Mutating a nanobody against a Polynucleobacter helix-turn-helix protein

The surface covered by this nanobody was a mostly helical patch on a helix-turn-helix protein from Polynucleobacter. One stretch of helix presented a valine and small alanines, bordered by glutamates and an arginine. Beside it, a later part of the chain added leucines, a glycine and several polar side chains.

Target sequence: MFLTPKPKVVIVILKEVLKAAREERGLRYEELAEAVCLKKWHIKELEEADTFLTFYTMAIKIQAAKRVAIYLGLSEHQFLSTNEEMG

Starting nanobody: EVQLVESGGGLVQPGGSLRLSCAASGFTFSAYYMSWVRQAPGKGLEWIGRIENVGSTYYNPSLKSLVTISRDNSKNTLYLQMNSLRAEDTATYYCARNSLLNGKPGVEGLDYWGQGTTVTVSS

This is the structural model for those sequences.
């Protein structure tokens, strides 16, 4: 009898949506960083990378993405996606 | 500079199938939801459905059994597959982009439109 792995839900930041929203607002990424009280390298990672190297944890990165998204006028389902992984 | 160009329209017999394409350019296609809309001669706009950037689809309930929306983000292309076509499906079919920052449903949430492609279902 084989055990069936439990699905694991993984939250993924849709970085291209964050970038598109910033560009639609006409903001440079430095301007956005100042507006949301982050550093420019935080914005760069949110828009360009799948890692959390400039954020201490993925949870902190997700919270930063939410703060950016609120400022830009995005709803949560536009920039956050869920994937199932075999866990 | 946003461009949406529909193709694949034409004359089709009742009961037939047709696949429409929409080529997108001038924006980051993979970041946007996309919609199909149609307008029969002398009628108003009828929203067909949308596809989210990650592939989830939502359809007008009256058309759900007739249509399938898909996308290929690597080719910047949106598709509409139509099956079991009837005379009442005769219309101009439009590709449209959902507004990123306007969450209104249906046609009111669409910010850029193609010129349309005409489908005629004739016995």
């Amino acid at each position: 009898m084989f055990l069936t792995p439990k699905p694991k839900v993984v939250i993924v930041i849709l970085k291209e949506v964050l970038k598109a929203a910033r560009e639609e607002r006409g903001l440079r990424y430095e301007e956005l960083a100042e507006a949301v009280c982050l550093k420019k390298w935080h914005i760069k990672e949110l828009e360009e990378a799948d890692t959390f190297l400039t954020f201490y944890t993925m949870a902190i990165k997700i919270q930063a993405a939410k703060r950016v998204a609120i400022y830009l006028g995005l709803s949560e389902h536009q920039f956050l996606s869920t994937n199932e992984e075999m866990g | 500079e946003v461009q949406l160009v529909e193709s694949g329209g034409g004359l089709v017999q009742p009961g037939g199938s047709l696949r429409l394409s929409c080529a997108a350019s001038g924006f980051t296609f993979s970041a946007y939801y996309m919609s199909w809309v149609r307008q029969a001669p002398g009628k108003g706009l009828e929203w067909i459905g949308r596809i989210e950037n990650v592939g989830s689809t939502y359809y007008n309930p009256s058309l759900k059994s007739l249509v399938t929306i898909s996308r290929d983000n690597s080719k910047n292309t949106l598709y509409l597959q139509m099956n079991s076509l009837r005379a009442e499906d005769t219309a101009t079919y439009y590709c449209a982009r959902n507004s990123l920052l306007n969450g209104k449903p249906g046609v009111e949430g669409l910010d850029y439109w193609g010129q349309g492609t005409t489908v005629t279902v004739s016995s």

All structures and outcomes here were computed, so statements about binding describe the predicted quality of the interface and were never checked by experiment. Residues are numbered sequentially along each chain, without an antibody numbering scheme.

In the starting model, the binder's CDR1 loop set Ala31 against target Glu16 and Val17, while its Tyr32 lay on target Ala20 and hydrogen-bonded to Glu24. From CDR3, Arg97 formed a salt bridge with that same glutamate. Binder Leu100 covered target Ala20, Ala21 and Leu74 and made a backbone hydrogen bond to Gln78, and binder Leu101 rested against target Arg25, Gly73 and Leu74. A script chose the mutations, and each mutant was made from and compared with the template, meaning the best design so far.

1. Changing binder Val54 to Gln and Leu100 to Gln gave a large predicted loss. Val54, in CDR2, had only grazed target Leu14 and Ser81, whereas Leu100 had covered the nonpolar patch around Ala20 and Ala21. The mutant could not be placed reliably on the target. A polar amide probably suited that patch poorly, although neither mutation was tested alone.

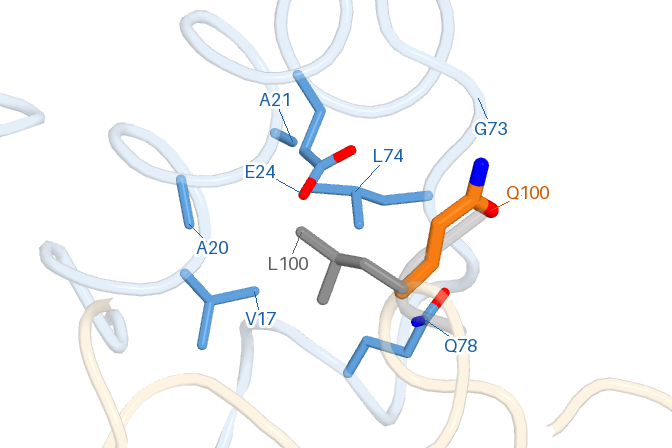
Leu100 to Gln, laid onto the template's pose near target Ala20, Ala21 and Leu74, with the old side chain in gray, the new one in orange and target residues in blue. The close-ups each come from a single predicted structure, whose polar contacts are dashed; the text follows the consensus of the predictions, so the two can differ.

2. With Tyr33 to Arg, the nanobody was expected to be a weaker binder. The tyrosine had made only light contact with target His77 and Gln78, yet the model became unsure of the binding position without it. The ring may have helped support the binder's loops in a way that a flexible, charged chain could not.

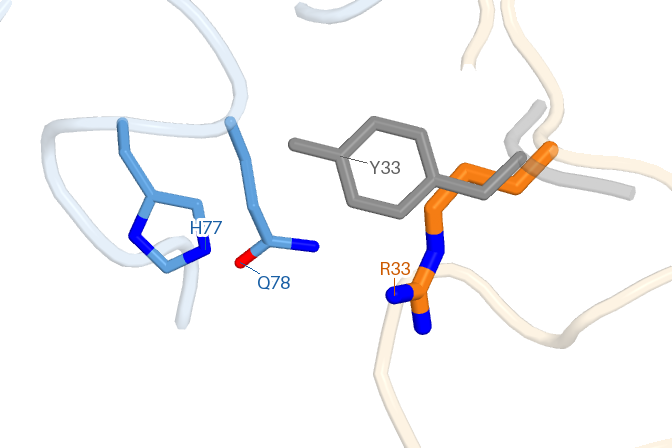
Tyr33 to Arg, with target His77 and Gln78.

3. Tyr33 to Ile produced a large predicted loss. The light contacts with target His77 and Gln78 again gave way to an uncertain pose. Isoleucine is nonpolar but branches near the backbone and has no flat ring or hydroxyl, so hydrophobicity alone seemed insufficient here.

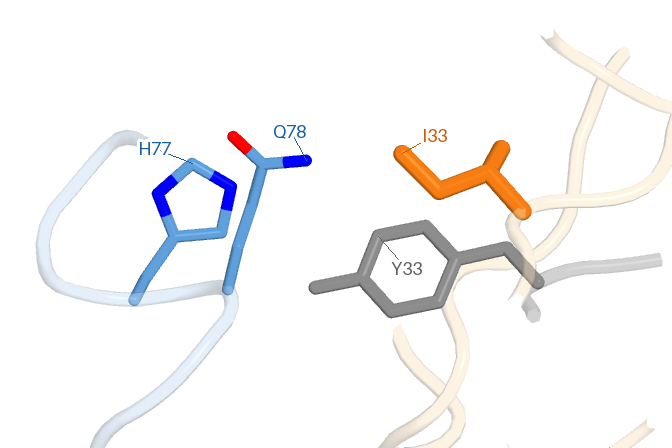
Tyr33 to Ile, beside target His77 and Gln78.

4. The mutant combining Tyr32 to Asn with Asn53 to Phe was expected to be a much weaker binder. Tyr32 had covered target Ala20 while reaching Glu24, and Asn53 had brushed target Leu14, Val17 and Gln78. No dependable complex emerged. Asparagine was plausibly too short to do both of the tyrosine's jobs, but the bulky ring at position 53 could also have been responsible.

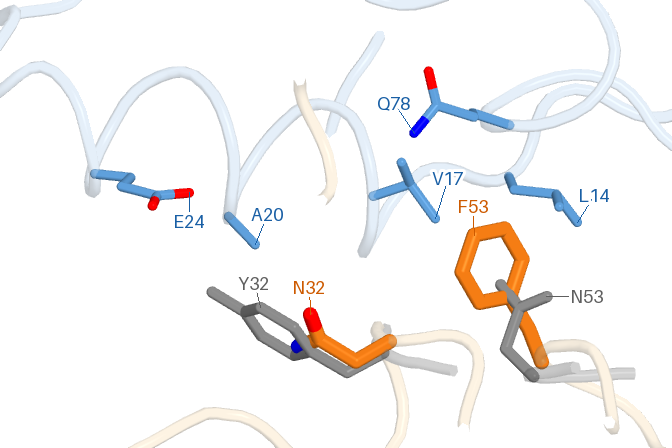
Tyr32 to Asn and Asn53 to Phe, with target Leu14, Val17, Ala20, Glu24 and Gln78.

5. A predicted loss followed when Tyr33 to Thr was paired with Asn53 to Phe. Both original residues had lightly touched target Gln78, and the mutant's placement was too doubtful to read new contacts. The result fitted the other replacements of Tyr33, though the phenylalanine's share remained unknown.

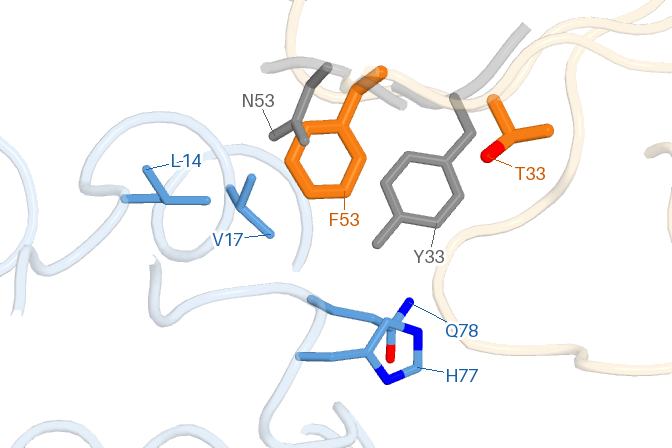
Tyr33 to Thr and Asn53 to Phe, near target Leu14, Val17, His77 and Gln78.

6. Mutating Leu100 to Glu and Leu101 to Trp led to a large predicted loss. The leucines had spanned the target from Ala20 and Ala21 across to Gly73 and Leu74, and the mutant found no convincing position there. Burying a carboxylate against nonpolar residues is generally costly, which made Glu100 a likely cause. The tryptophan's own effect could not be separated out.

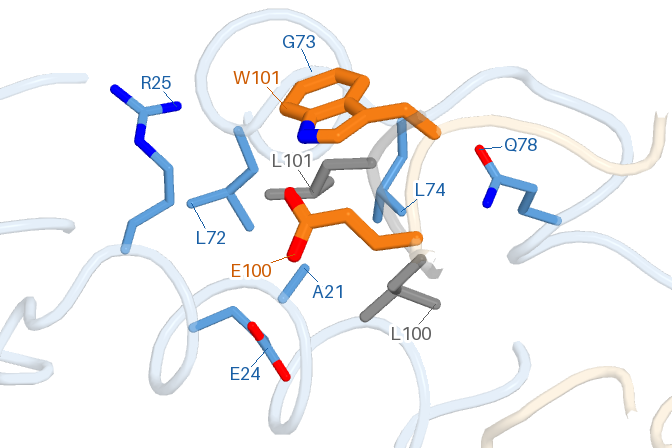
Leu100 to Glu and Leu101 to Trp, laid onto the template's pose near target Ala21, Glu24, Arg25 and Leu74.

7. Mutating Val54 to Leu and Gly103 to Thr led to a predicted gain. The longer Leu54 packed against target Leu14, which valine had hardly reached, while Thr103 lightly touched target Gln78 where glycine had made no steady contact. Elsewhere, binder Ser99 and the Leu100 backbone gained hydrogen bonds to target Glu24, as Arg97 lost its salt bridge and Leu101 its packing against target Leu74. Better nonpolar contact at position 54 was a reasonable explanation, but the credit belonged to the pair. This mutant became the template, carrying both mutations forward.

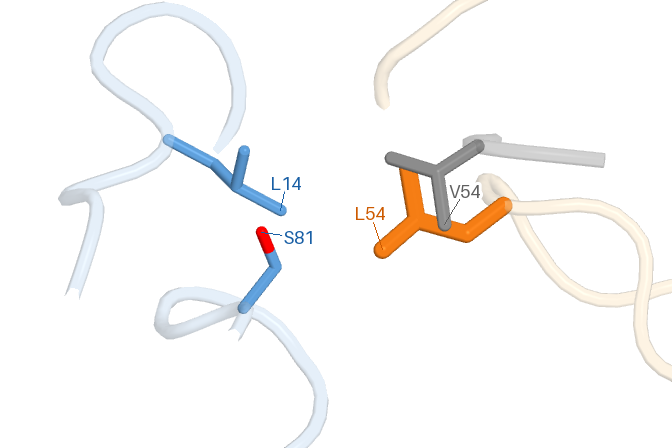
Val54 to Leu, with target Leu14 and Ser81.

8. Glu52 to Pro together with Ser99 to Lys was expected to make a much weaker binder. Glu52 had grazed target His77 and Ser99 had hydrogen-bonded to target Glu24, but neither replacement held a steady contact. The Leu100 backbone also let go of Glu24, and Leu101 stopped packing against target Arg25. Binder Tyr32 and Arg97 renewed their bonds to Glu24 without rescuing the design. Proline may have distorted CDR2, or lysine may have displaced CDR3.

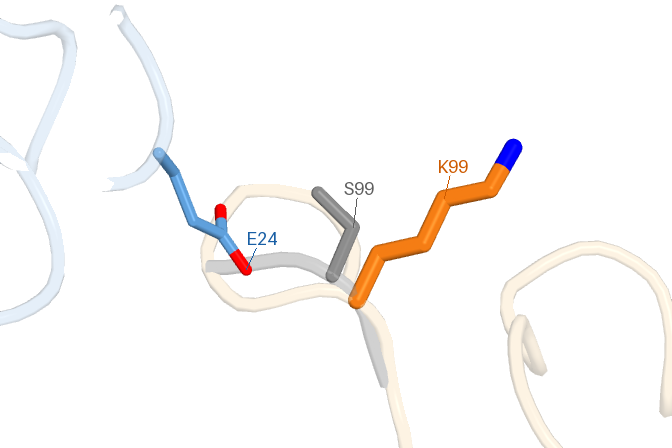
Ser99 to Lys, with target Glu24.

9. Ser30 to Asn left predicted binding about the same. Both polar side chains only skimmed target Glu16, suggesting that this binder position contributed little. The template kept its serine.

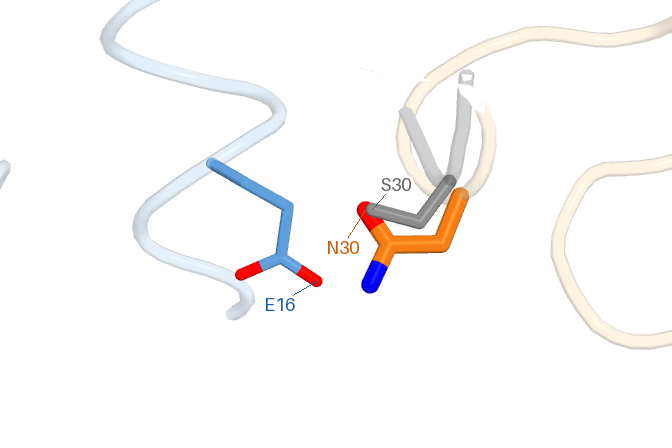
Ser30 to Asn, beside target Glu16.

10. Ser30 to Glu also made no real predicted difference, and was not adopted. The faint contact with target Glu16 disappeared, perhaps because the like charges stayed apart, and it seemed to be dispensable.

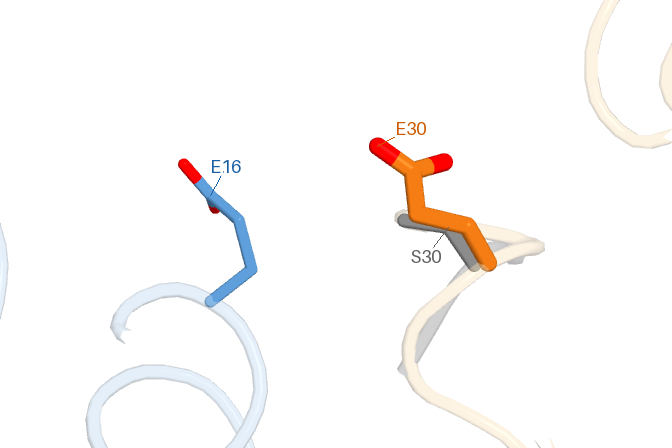
Ser30 to Glu, beside target Glu16.

11. The combination of Tyr32 to Met and Thr103 to Leu brought a predicted loss. Tyrosine had packed against target Ala20, whereas methionine made only glancing contact with Ala20 and Glu24. Leu103 touched target Gln78 lightly, as threonine had. The contacts therefore pointed toward the missing ring, without proving it was the cause.

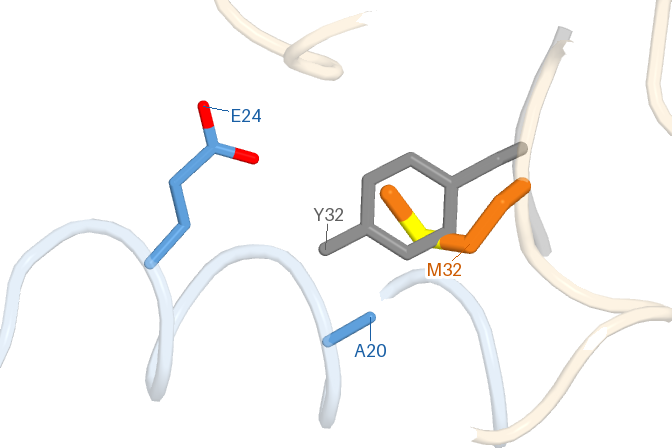
Tyr32 to Met, with target Ala20 and Glu24.

12. With Leu54 to Ile and Leu101 to Glu, the design was expected to be a far weaker binder. Leu54 had rested on target Leu14 and Leu101 on target Arg25 and Gly73, and no trustworthy pose remained. Glutamate might look like a natural partner for Arg25, but an arginine also offers a hydrocarbon stem, which may have mattered more here. The altered branching at position 54 could have contributed too.

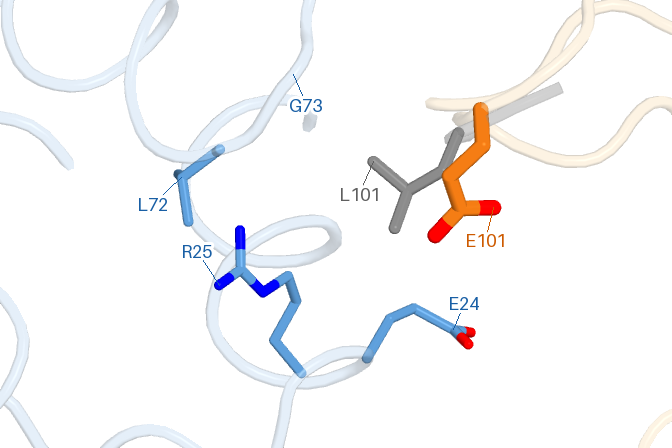
Leu101 to Glu, near target Glu24, Arg25, Leu72 and Gly73.

13. Ser99 to His was predicted to be roughly neutral. Histidine kept the hydrogen bond to target Glu24 and packed against it as well. Binder Leu54 gained packing with target Ser81, and Leu100 and Leu101 with target Leu74, while the Leu100 backbone lost its bond to Glu24. The added contacts did not amount to a better design, and the template stayed as it was.

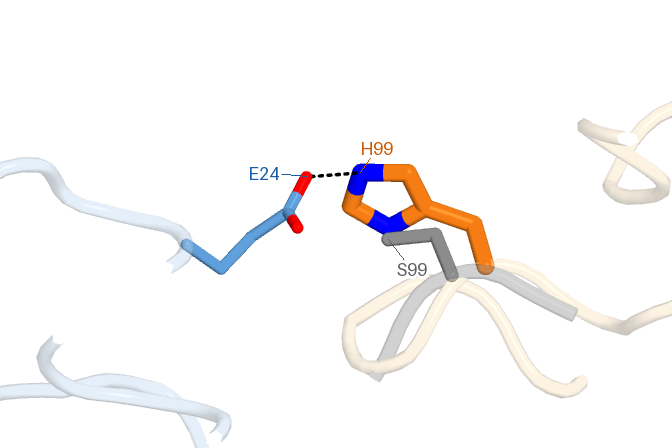
Ser99 to His, with target Glu24.

14. A large predicted loss came from Ser30 to Arg plus Ala31 to His. Ser30 had skimmed target Glu16, while Ala31 had fitted its methyl group against Glu16 and Val17. The mutant's binding position was unresolved. Since position 30 had tolerated other changes, crowding by histidine seemed the likelier cause, though arginine was never tried alone.

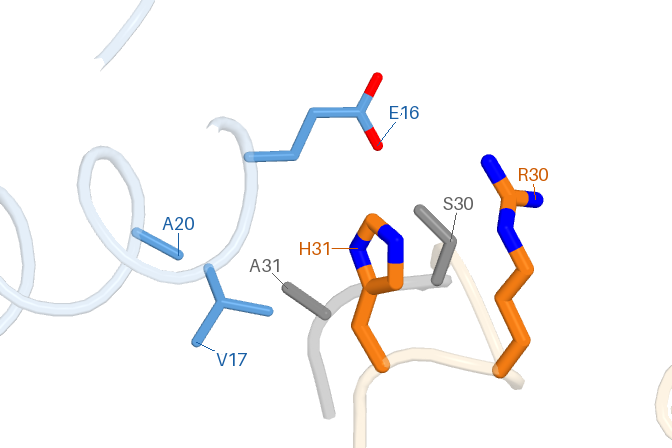
Ser30 to Arg and Ala31 to His, with target Glu16, Val17 and Ala20.

15. Changing Glu52 to His and Leu100 to Asn was expected to yield a much weaker binder. Glu52 had scarcely met target His77, but Leu100 had covered target Ala20 and Ala21, with backbone hydrogen bonds to Glu24 and Gln78. The model could not settle on a complex. As with glutamine and glutamate, a polar side chain at position 100 probably matched the alanines poorly, though a second mutation again clouded the comparison.

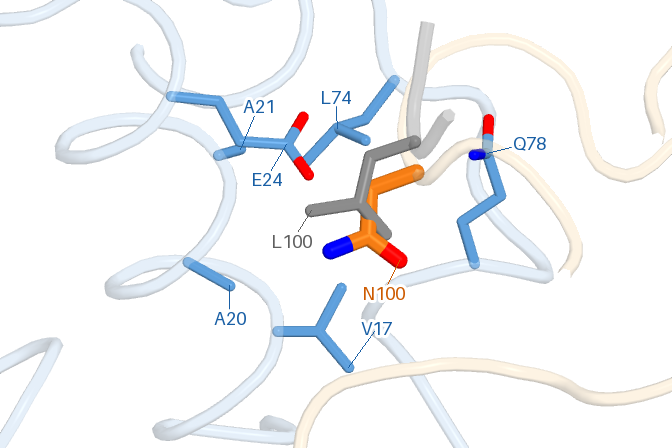
Leu100 to Asn, near target Ala20, Ala21, Glu24 and Gln78.

16. Changing Leu101 to Phe was expected to yield a stronger binder. Leucine had lain against target Arg25 and Gly73, and phenylalanine kept those contacts while extending to Ala21, Glu24, Leu72 and Leu74. Target Glu24 also switched partners, regaining its bonds with binder Tyr32 and Arg97 and losing those with Ser99 and the Leu100 backbone. This mutation alone accounted for the predicted gain, probably because the broad ring bridged the two stretches of target more fully. It was carried forward.

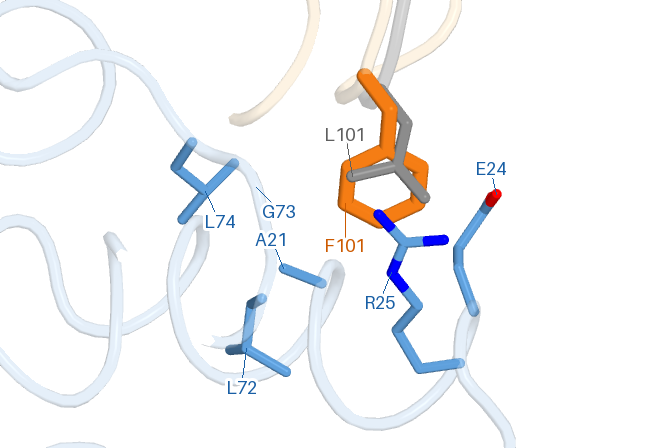
Leu101 to Phe, with target Ala21, Glu24, Arg25, Leu72, Gly73 and Leu74.

The best design overall was mutant 16, which carried Val54 to Leu, Leu101 to Phe and Gly103 to Thr. It represented a large predicted gain over the start, with moderate confidence in the modelled interface.

Final nanobody: EVQLVESGGGLVQPGGSLRLSCAASGFTFSAYYMSWVRQAPGKGLEWIGRIENLGSTYYNPSLKSLVTISRDNSKNTLYLQMNSLRAEDTATYYCARNSLFNTKPGVEGLDYWGQGTTVTVSS

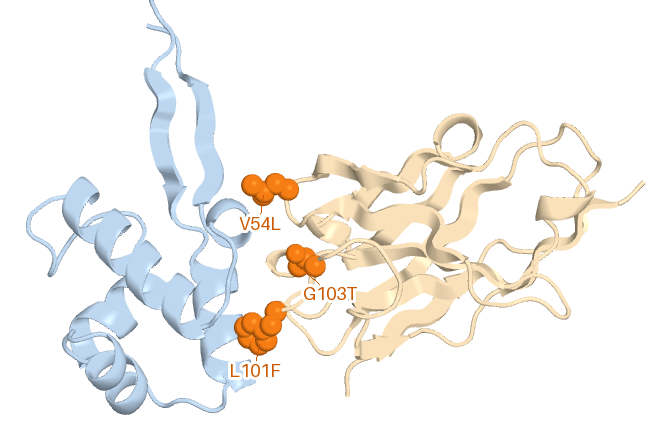
The whole final complex, with the target in pale blue, the binder in pale orange and the side chains that differ from the start as orange spheres.

For this target, the predictions favored a nonpolar center: binder Leu100 over target Ala20 and Ala21, and Phe101 between target Arg25 and the stretch from Leu72 to Leu74. Leucine at binder position 54, reaching target Leu14, was favored in company with Thr103. In CDR1 they favored a small Ala31 against target Glu16 and Val17, with Thr28 also resting on Glu16, and tyrosines at positions 32 and 33.

Polar contacts surrounded that center in the final model. Binder Tyr32 and Arg97 held target Glu24, Tyr33 hydrogen-bonded to target His77 and lay against Gln78, and Asn53 and the Leu100 backbone hydrogen-bonded to that glutamine. Binder position 30 tolerated asparagine or glutamate, and position 99 tolerated histidine. The predictions argued most directly against replacing Tyr33. With the caution that these came in paired mutants, they also disfavored polar or charged residues at 100, glutamate at 101, bulk at 31 or 53, proline at 52 with lysine at 99, and removal of the ring at 32.